Researcher: The target is the bacterial thiamine biosynthesis protein ThiS: MKIRVNGAEETVASGITVGAYLAARDVDPAHVVVELNGEILSADAREGQVLTDADRMEIVTFVGGG

The starting antibody Fv, numbered sequentially along each chain, is: VH: QVQLQESGPGLVKPSETLSLTCTVSGGSITGQYQAWGWIRQPPGKGLEWIGSIIGGDQTFYNPSLKSRVTISVDTSKNQFSLKMNSMTAADTAVYYCARGVLEKTESYPPRFYVYTDYWGQGTLVTVSS VL: QSALTQPPSVSGAPGQRVAISCTGSSADVGGGPYVHWYQQLPRTAPKLLIYGNDKRASGVPDRFSGSQSGTSASLVITGLQPEDEADYFCQSVPGGRMYLVFGTGTKVTVL

A model of the two together, with the target as the first chain:
């Protein structure tokens, strides 16, 4: 199935959860906020949230001074 | 207009746990793109961020305090809370609750920057025998 | 522990211009793309003054302005008024983590 992550189209396995998606890409879940279809997804919901075709997900980190 | 009010004891004995509550009015604690946080200021000194909670359950803490801090939300009361264990005299400060705003950058990949748009009035917590 | 360094104090006469710098204390902290500024009047809570480097919060006069370049950020007050006498703090997020770092603070004195 096809989803959009951080503005880029990706093909992912059917039935993958947000939690599994993050783990497969070595994303540290403690350092990101996940937005799914325009809403912040709570950390507790990630493991049960199944991605569906045409979902739009943002995996957002923080930016400040440097 | 969002307003924040701290409540809790003004005096805590050494080694005891501080427990503070922030009551939010004029807005919902379940709003999107908000970070509900605690910031303290020792008398005559600067500001130190303690921690924040995002999305109702995701907590972020100052690493120097993380081992003894818990922030939680009670959505039914529109409140969030701070517990800080093992208080010492060095923890004497004015404690502020605060609302942070998560702003997305316009470029890709998007990122959040975070600033604090509403502050409570502050409550002095003194740690003394 | 990251820090944002500010001058401890600056002063000016009414009508003058003062500037407050905010610089990082390490190679991974400094004036970055997003610095925020707070005003703290005596015995009051801080209030948001500038966010996102250069955007004024609601109700903030246009004599307050912010900028960021390289590793440094600056708050400028033009047309200094007696009511501008306060402590000013910058704030950012070092290293791309959710970790708010405040500057050391600057006391502005109006002569």
């Amino acid at each position: 199935m096809k989803i959009r992550v951080n503005g880029a189209e990706e093909t992912v396995a059917s039935g993958i959860t947000v939690g599994a998606y993050l783990a497969a890409r070595d994303v540290d879940p403690a350092h990101v906020v996940v937005e799914l279809n325009g809403e912040i997804l709570s950390a507790d919901a990630r493991e049960g949230q199944v991605l569906t075709d045409a979902d739009r997900m943002e995996i957002v980190t923080f930016v400040g001074g440097g | 207009q969002v307003q924040l009010q701290e409540s809790g004891p003004g005096l805590v004995k050494p080694s005891e746990t501080l427990s503070l509550t922030c009551t939010v009015s004029g807005g919902s604690i379940t709003g999107q793109y908000q970070a509900w946080g605690w910031i303290r200021q020792p008398p005559g000194k600067g500001l130190e961020w303690i921690g924040s909670i995002i999305g109702g359950d995701q907590t972020f803490y100052n690493p120097s305090l993380k081992s003894r801090v818990t922030i939680s939300v009670d959505t039914s009361k529109n409140q969030f809370s701070l517990k800080m264990n093992s208080m010492t005299a060095a923890d004497t400060a004015v404690y502020y609750c605060a609302r942070g705003v998560l702003e997305k950058t316009e470029s890709y990949p998007p990122r959040f920057y975070v600033y604090t748009d509403y502050w409570g009035q502050g409550t002095l917590v003194t740690v003394s025998s | 522990q990251s820090a944002l360094t500010q001058p401890p104090s600056v002063s000016g006469a009414p009508g003058q211009r003062v500037a407050i710098s905010c610089t990082g204390s390490s190679a991974d902290v400094g004036g970055g793309p997003y610095v925020h500024w707070y005003q703290q009047l005596p015995r009051t809570a801080p209030k948001l003054l500038i966010y996102g480097n250069d955007k004024r919060a609601s109700g903030v006069p246009d004599r307050f302005s912010g900028s960021q370049s390289g590793t440094s950020a600056s708050l400028v007050i033009t047309g200094l008024q007696p009511e501008d006498e306060a402590d000013y703090f910058c704030q950012s997020v070092p290293g791309g983590r959710m970790y708010l770092v405040f500057g050391t603070g600057t006391k502005v004195t109006v002569l």

Modeller: All structures and binding effects here are model predictions, and experiments might show something different.

Researcher: Is leucine in place of heavy Pro110, with glutamine in place of light Ser92, expected to increase affinity?

Modeller: No, little change is expected. Leucine rests against the target's Glu58 just as proline does. Glutamine gives up the serine's hydrogen bond to the backbone of target Gly65, while heavy Tyr108 gains contact with Glu58. The starting design remains the reference.

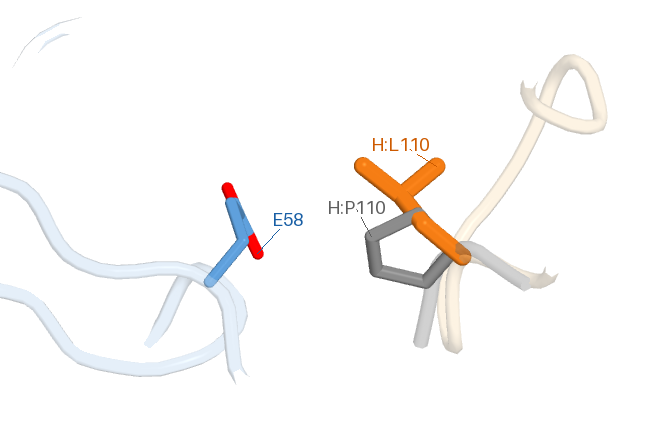
Leucine in place of heavy Pro110 near target Glu58, with the old side chain gray, the new one orange and target residues blue. Here and below, any dashes link polar atoms that lie close in one sampled model; the discussion ignores those that don't recur across predictions.

Researcher: How do arginine in place of heavy Tyr33 and aspartate in place of heavy Pro110 alter recognition?

Modeller: Predicted recognition improves. Tyrosine hydrogen-bonds to the target's Glu35 and Gly38 backbone and touches Ile40; arginine trades these for a salt bridge with Glu35. Aspartate leaves target Glu58, hydrogen-bonds to Asn6 and pairs backbone to backbone with Thr61. Either edit could be responsible, and both enter the reference.

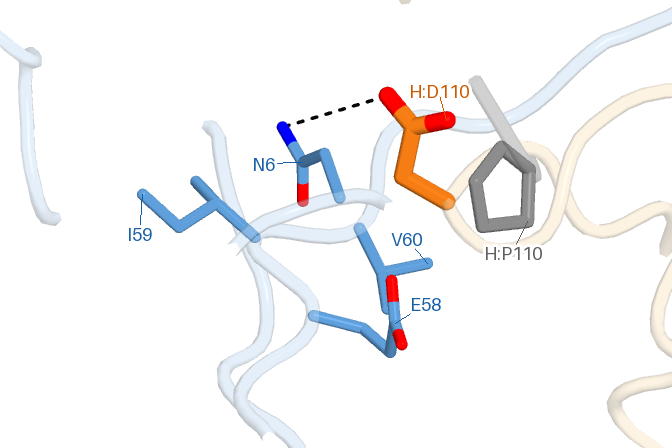
Aspartate in place of heavy Pro110, with target Asn6, Glu58, Ile59 and Val60.

Researcher: In what direction would glutamate in place of heavy Phe60, with phenylalanine in place of light Gly95, move binding?

Modeller: Sharply downward, by prediction. In the reference, heavy Phe60 lies against the target's Val33, and light Gly95 grazes its Phe62. The variant has no reliably predicted arrangement, so I can't describe new contacts. A charge beside valine, or a ring where glycine leaves little room, might be the trouble.

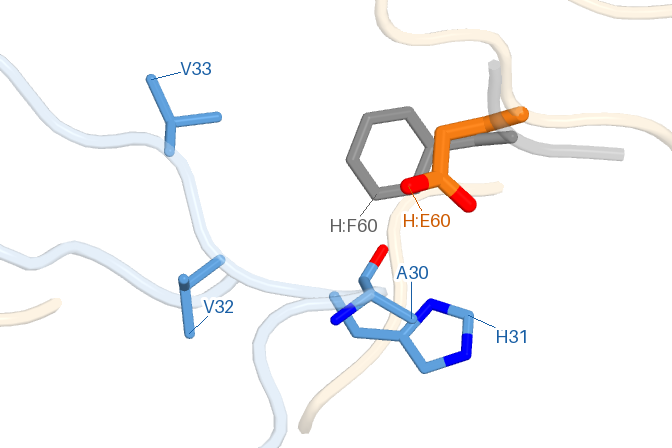
Glutamate in place of heavy Phe60, with target Ala30, His31, Val32 and Val33.

Researcher: Does lysine in place of light Pro94 represent an improvement?

Modeller: Yes, a predicted improvement, and it joins the reference. Proline only brushes the target's terminal Gly65 and Gly66, and lysine makes no steady contact in this variant. Elsewhere, light Pro33 meets target Gly65 and heavy Gln58 meets target Ala43. Removing proline may let CDR-L3 settle differently, but the contacts don't really explain the gain.

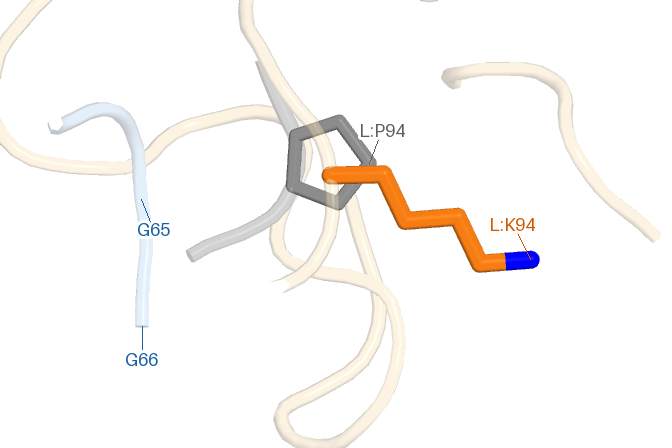
Lysine in place of light Pro94, with target Gly65 and Gly66.

Researcher: With lysine in place of heavy Arg111 and isoleucine in place of light Pro33, is the variant a stronger or weaker binder than the reference?

Modeller: A stronger one, as modelled. Lysine keeps arginine's contact with the target's Val63 and adds a hydrogen bond to Thr61. Isoleucine touches target Gly65, where proline touches Gly64 too. Light Ser25 and Tyr34 gain backbone hydrogen bonds to those glycines, suggesting a better-held target tail. The credit can't be divided, and both edits carry forward.

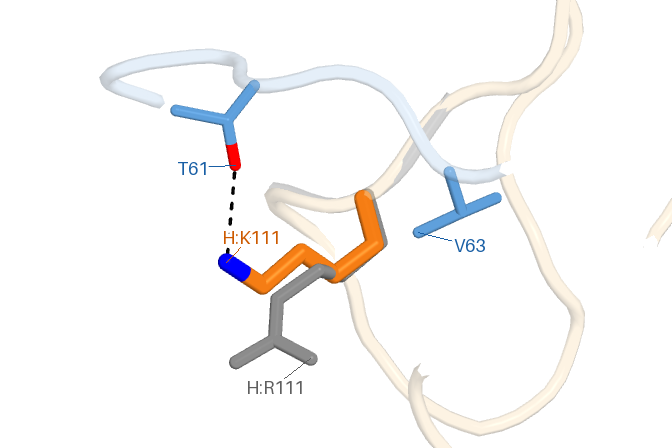
Lysine in place of heavy Arg111, with target Thr61 and Val63.

Researcher: Do threonine in place of heavy Val114 and alanine in place of light Val93 do anything to binding?

Modeller: Yes, they greatly weaken predicted binding. Both valines touch the target's Phe62, and the light one also touches Val63 and bonds to the backbone of Gly65 and Gly66. Polar threonine makes no steady contact, and little alanine keeps only the Gly65 bond. Hydrogen bonds from CDR-L1 to target Gly64 go too. Losing nonpolar cover around Phe62 is a plausible cause, and the reference stays.

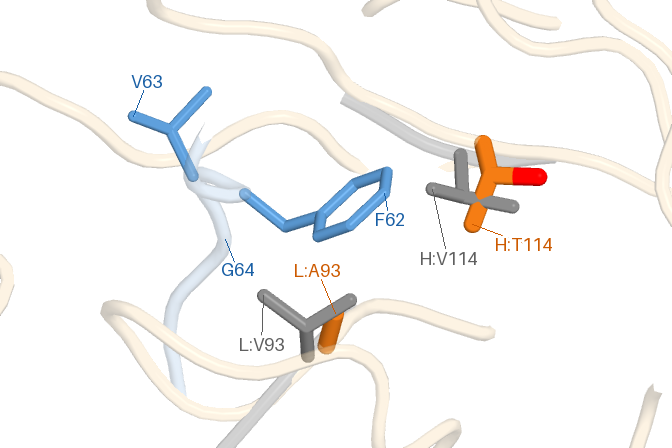
Alanine in place of light Val93 and threonine in place of heavy Val114, with target Phe62, Val63 and Gly64.

Researcher: Is asparagine in place of light Asp28 expected to increase affinity?

Modeller: No, a decrease is expected. Aspartate sits against the target's Val63 and Gly64 and hydrogen-bonds to the Gly64 backbone, whereas asparagine hardly reaches the tail. Light Ser25, Tyr34 and Val93 also lose backbone bonds to it. The two side chains are similar in size, so the carboxylate itself seems to help organise this region.

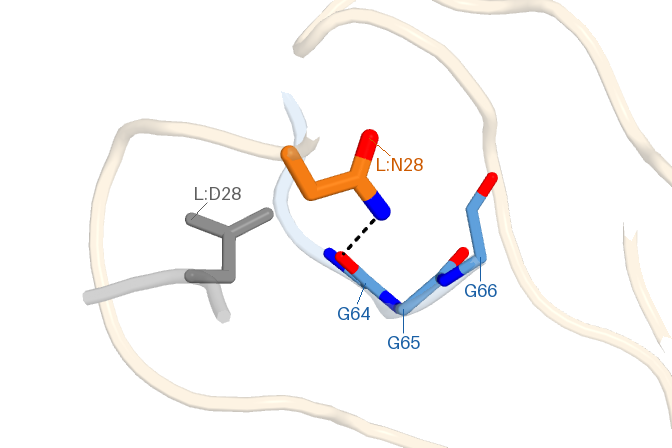
Asparagine in place of light Asp28, with target Gly64, Gly65 and Gly66 and the old binder superposed on the new pose.

Researcher: How do leucine in place of heavy Pro109 and isoleucine in place of light Val29 alter recognition?

Modeller: Predicted recognition worsens greatly. Proline rests on the target's Asn6, which leucine only skims, and neighbouring heavy Asp110 loses its hydrogen bond to that residue. Isoleucine, though just one carbon larger than valine, fails to keep its contact with target Val63. Two loops are disturbed at once, so I can't assign the loss to either.

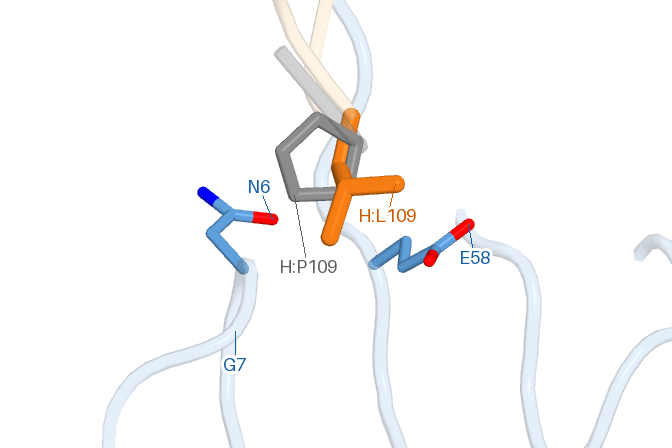
Leucine in place of heavy Pro109, with target Asn6, Gly7 and Glu58.

Researcher: In what direction would leucine in place of heavy Phe112 move binding?

Modeller: Steeply downward in the predictions. Leucine keeps the same partners, touching the target's Val60 and Phe62 and pairing with the backbone of Thr61 and Val63. Yet heavy Asp110 loses its bond to target Asn6, and light Asp28 and Tyr34 lose interactions with target Gly64. The direct contacts don't explain so large a drop; perhaps the broad aromatic ring seats the target in a way leucine cannot.

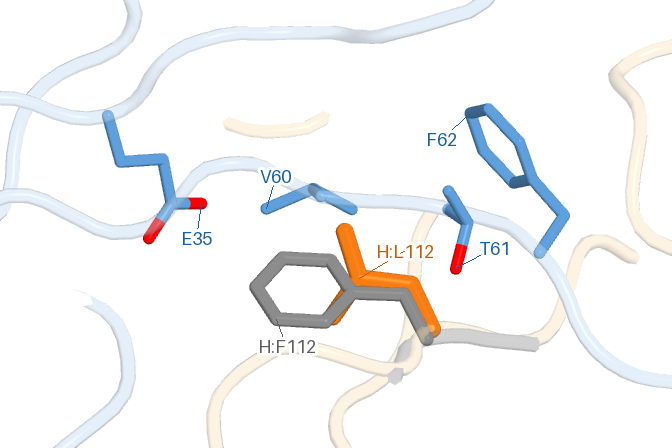
Leucine in place of heavy Phe112, with target Glu35, Val60, Thr61 and Phe62.

Researcher: Does the variant with proline in place of light Val29 and isoleucine in place of light Ser92 represent an improvement?

Modeller: No, a predicted regression. Isoleucine lies against the target's Gly64 and Gly65, which serine scarcely touches here, and light Ser26 gains a backbone bond to target Gly66. But proline loses valine's contact with target Val63, and light Ser25 loses its backbone bond to Gly65. Both replacements of light Val29 give up Val63, hinting that valine fits best, though neither comes alone.

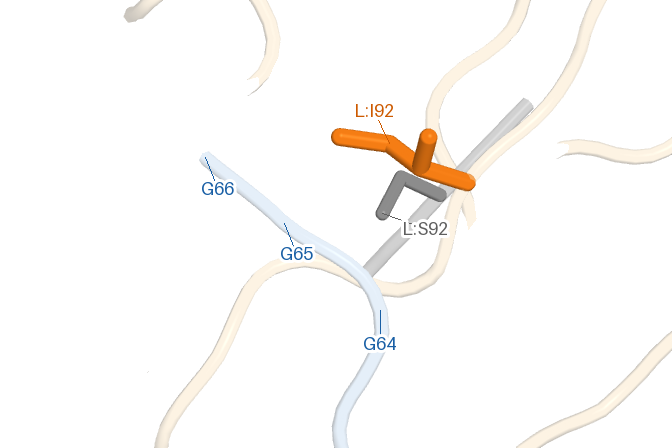
Isoleucine in place of light Ser92, with target Gly64, Gly65 and Gly66.

Researcher: Does proline in place of heavy Asp57 make a stronger or a weaker binder than the reference?

Modeller: A much weaker one, as computed. Aspartate nestles against the target's Ser42 and Ala43 and hydrogen-bonds to the backbone of Ala43 and Asp44. Proline has no side-chain acceptor and only grazes this stretch. Those bonds apparently matter more than any repulsion between the binder's aspartate and the target's Asp44, although proline may also distort the loop.

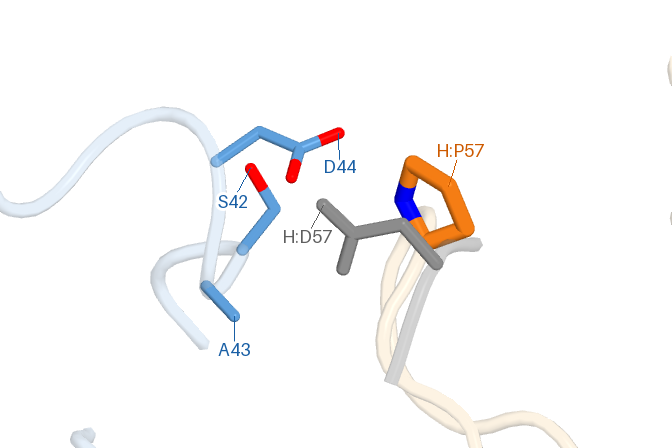
Proline in place of heavy Asp57, with target Ser42, Ala43 and Asp44.

Researcher: Does tyrosine in place of heavy Asp57, with leucine in place of heavy Pro109, do anything to binding?

Modeller: Yes, the pair is predicted to weaken it greatly. Tyrosine leans on the target's Ile40 and Ser42 but lacks aspartate's bonds to the target backbone. Leucine again barely reaches target Asn6, and the hydrogen bond from heavy Asp110 to Asn6 goes. Heavy Arg33 and Lys104 gain salt bridges with target Glu58, which evidently don't make up the difference.

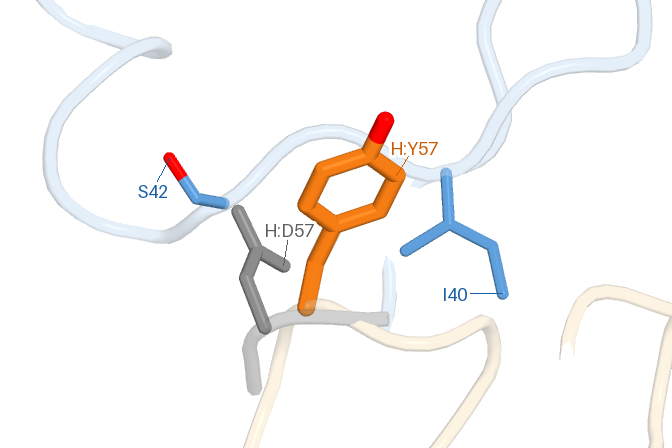
Tyrosine in place of heavy Asp57, with target Ile40 and Ser42 and the old binder superposed on the new pose.

Researcher: Are arginine in place of light Tyr34 and tyrosine in place of light Gly96 expected to increase affinity?

Modeller: No, a large decrease is expected. Arginine still touches the target's Gly64, but loses the original tyrosine's backbone bond there and its contact with Val63. Light Gly96 pairs with the backbone of target Phe62, while its replacement hardly touches that residue. A bulky ring may prevent so close an approach, though either edit could be responsible.

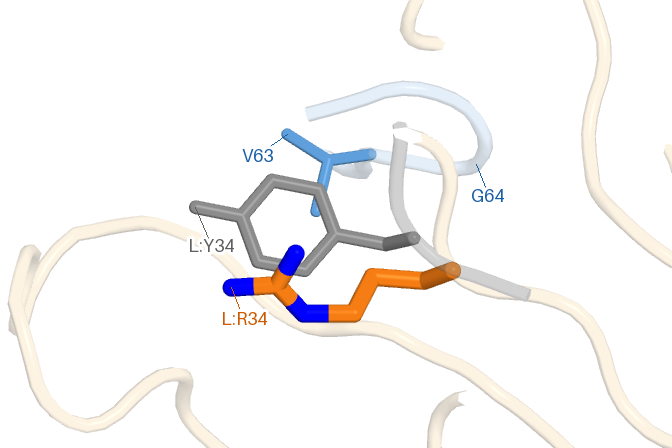
Arginine in place of light Tyr34, with target Val63 and Gly64.

Researcher: How does lysine in place of heavy Pro109 alter recognition?

Modeller: It is modelled as far worse. Lysine gives up proline's contact with the target's Asn6 and only brushes Glu58 and Val60. Heavy Asp110 loses its Asn6 bond, as in both variants with leucine here, and new salt bridges from heavy Lys104 to target Glu35 and Glu58 don't compensate. This edit stands alone, so proline itself seems important, perhaps by fixing the shape of CDR-H3.

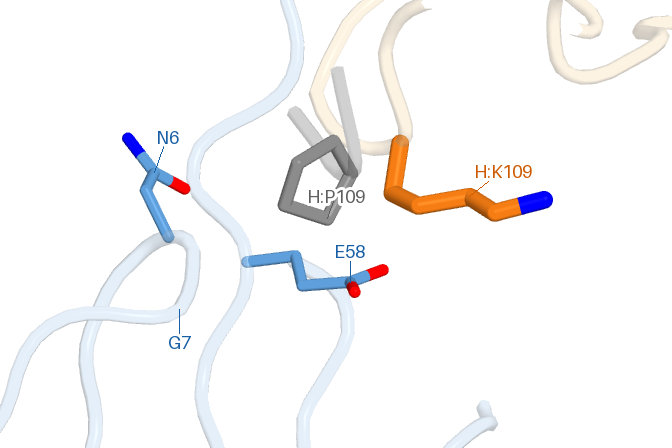
Lysine in place of heavy Pro109, with target Asn6, Gly7 and Glu58.

Researcher: In what direction, if any, would phenylalanine in place of light Met98 move binding?

Modeller: Predicted binding stays about where it is. Both side chains lie against the target's Phe62, suggesting that either large nonpolar residue serves. Added contacts from heavy Asp57 to target Asp44 and heavy Phe60 to target His31 bring no clear gain, so the reference keeps methionine.

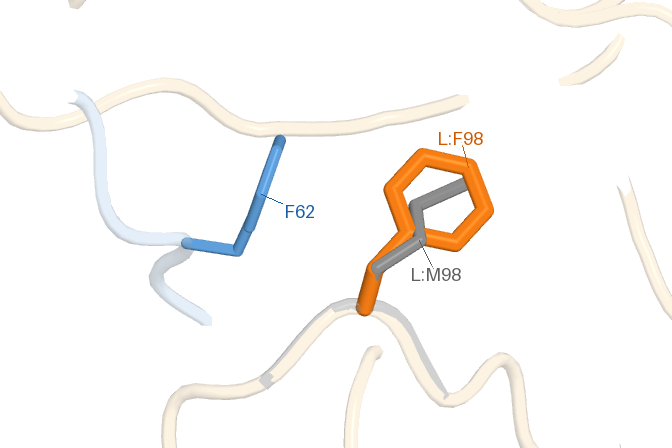
Phenylalanine in place of light Met98, with target Phe62.

Researcher: Which design is best overall?

Modeller: The one carrying heavy Arg33, Asp110 and Lys111 with light Ile33 and Lys94. It is predicted to bind far better than the start, with a confidently modelled interface: VH: QVQLQESGPGLVKPSETLSLTCTVSGGSITGQRQAWGWIRQPPGKGLEWIGSIIGGDQTFYNPSLKSRVTISVDTSKNQFSLKMNSMTAADTAVYYCARGVLEKTESYPDKFYVYTDYWGQGTLVTVSS VL: QSALTQPPSVSGAPGQRVAISCTGSSADVGGGIYVHWYQQLPRTAPKLLIYGNDKRASGVPDRFSGSQSGTSASLVITGLQPEDEADYFCQSVKGGRMYLVFGTGTKVTVL

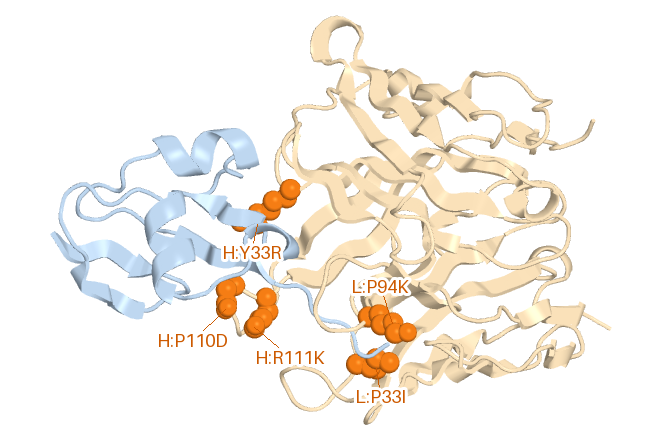
The whole final complex, with the target pale blue, the binder pale orange and side chains that differ from the start as orange spheres.

Researcher: What does this target want from a binder?

Modeller: The predictions favor nonpolar cover around the target's Val60, Phe62 and Val63, with an aromatic ring at heavy 112, valines at heavy 114 and light 29 and 93, and methionine or phenylalanine at light 98. They also favor hydrogen bonds along the target's backbone from Thr61 through the glycine tail, in a design with aspartate at light 28, tyrosine at light 34 and glycine at light 96.

Around that core, they favor heavy Asp57 against the backbone of target Ala43 and Asp44, and heavy Pro109 beside target Asn6. Heavy Arg33 facing target Glu35, heavy Asp110 facing Asn6 and heavy Lys111 facing Thr61 belong to favored pairs of edits, while lysine beats proline at light 94 on its own.

They argue against shrinking heavy Phe112, neutralising light Asp28, or replacing heavy Asp57 or Pro109. Less certainly, they disfavor polar residues at heavy 60 and 114 and bulk at the CDR-L3 glycines. Extra salt bridges to target Glu58 appear to be no substitute for these close fits.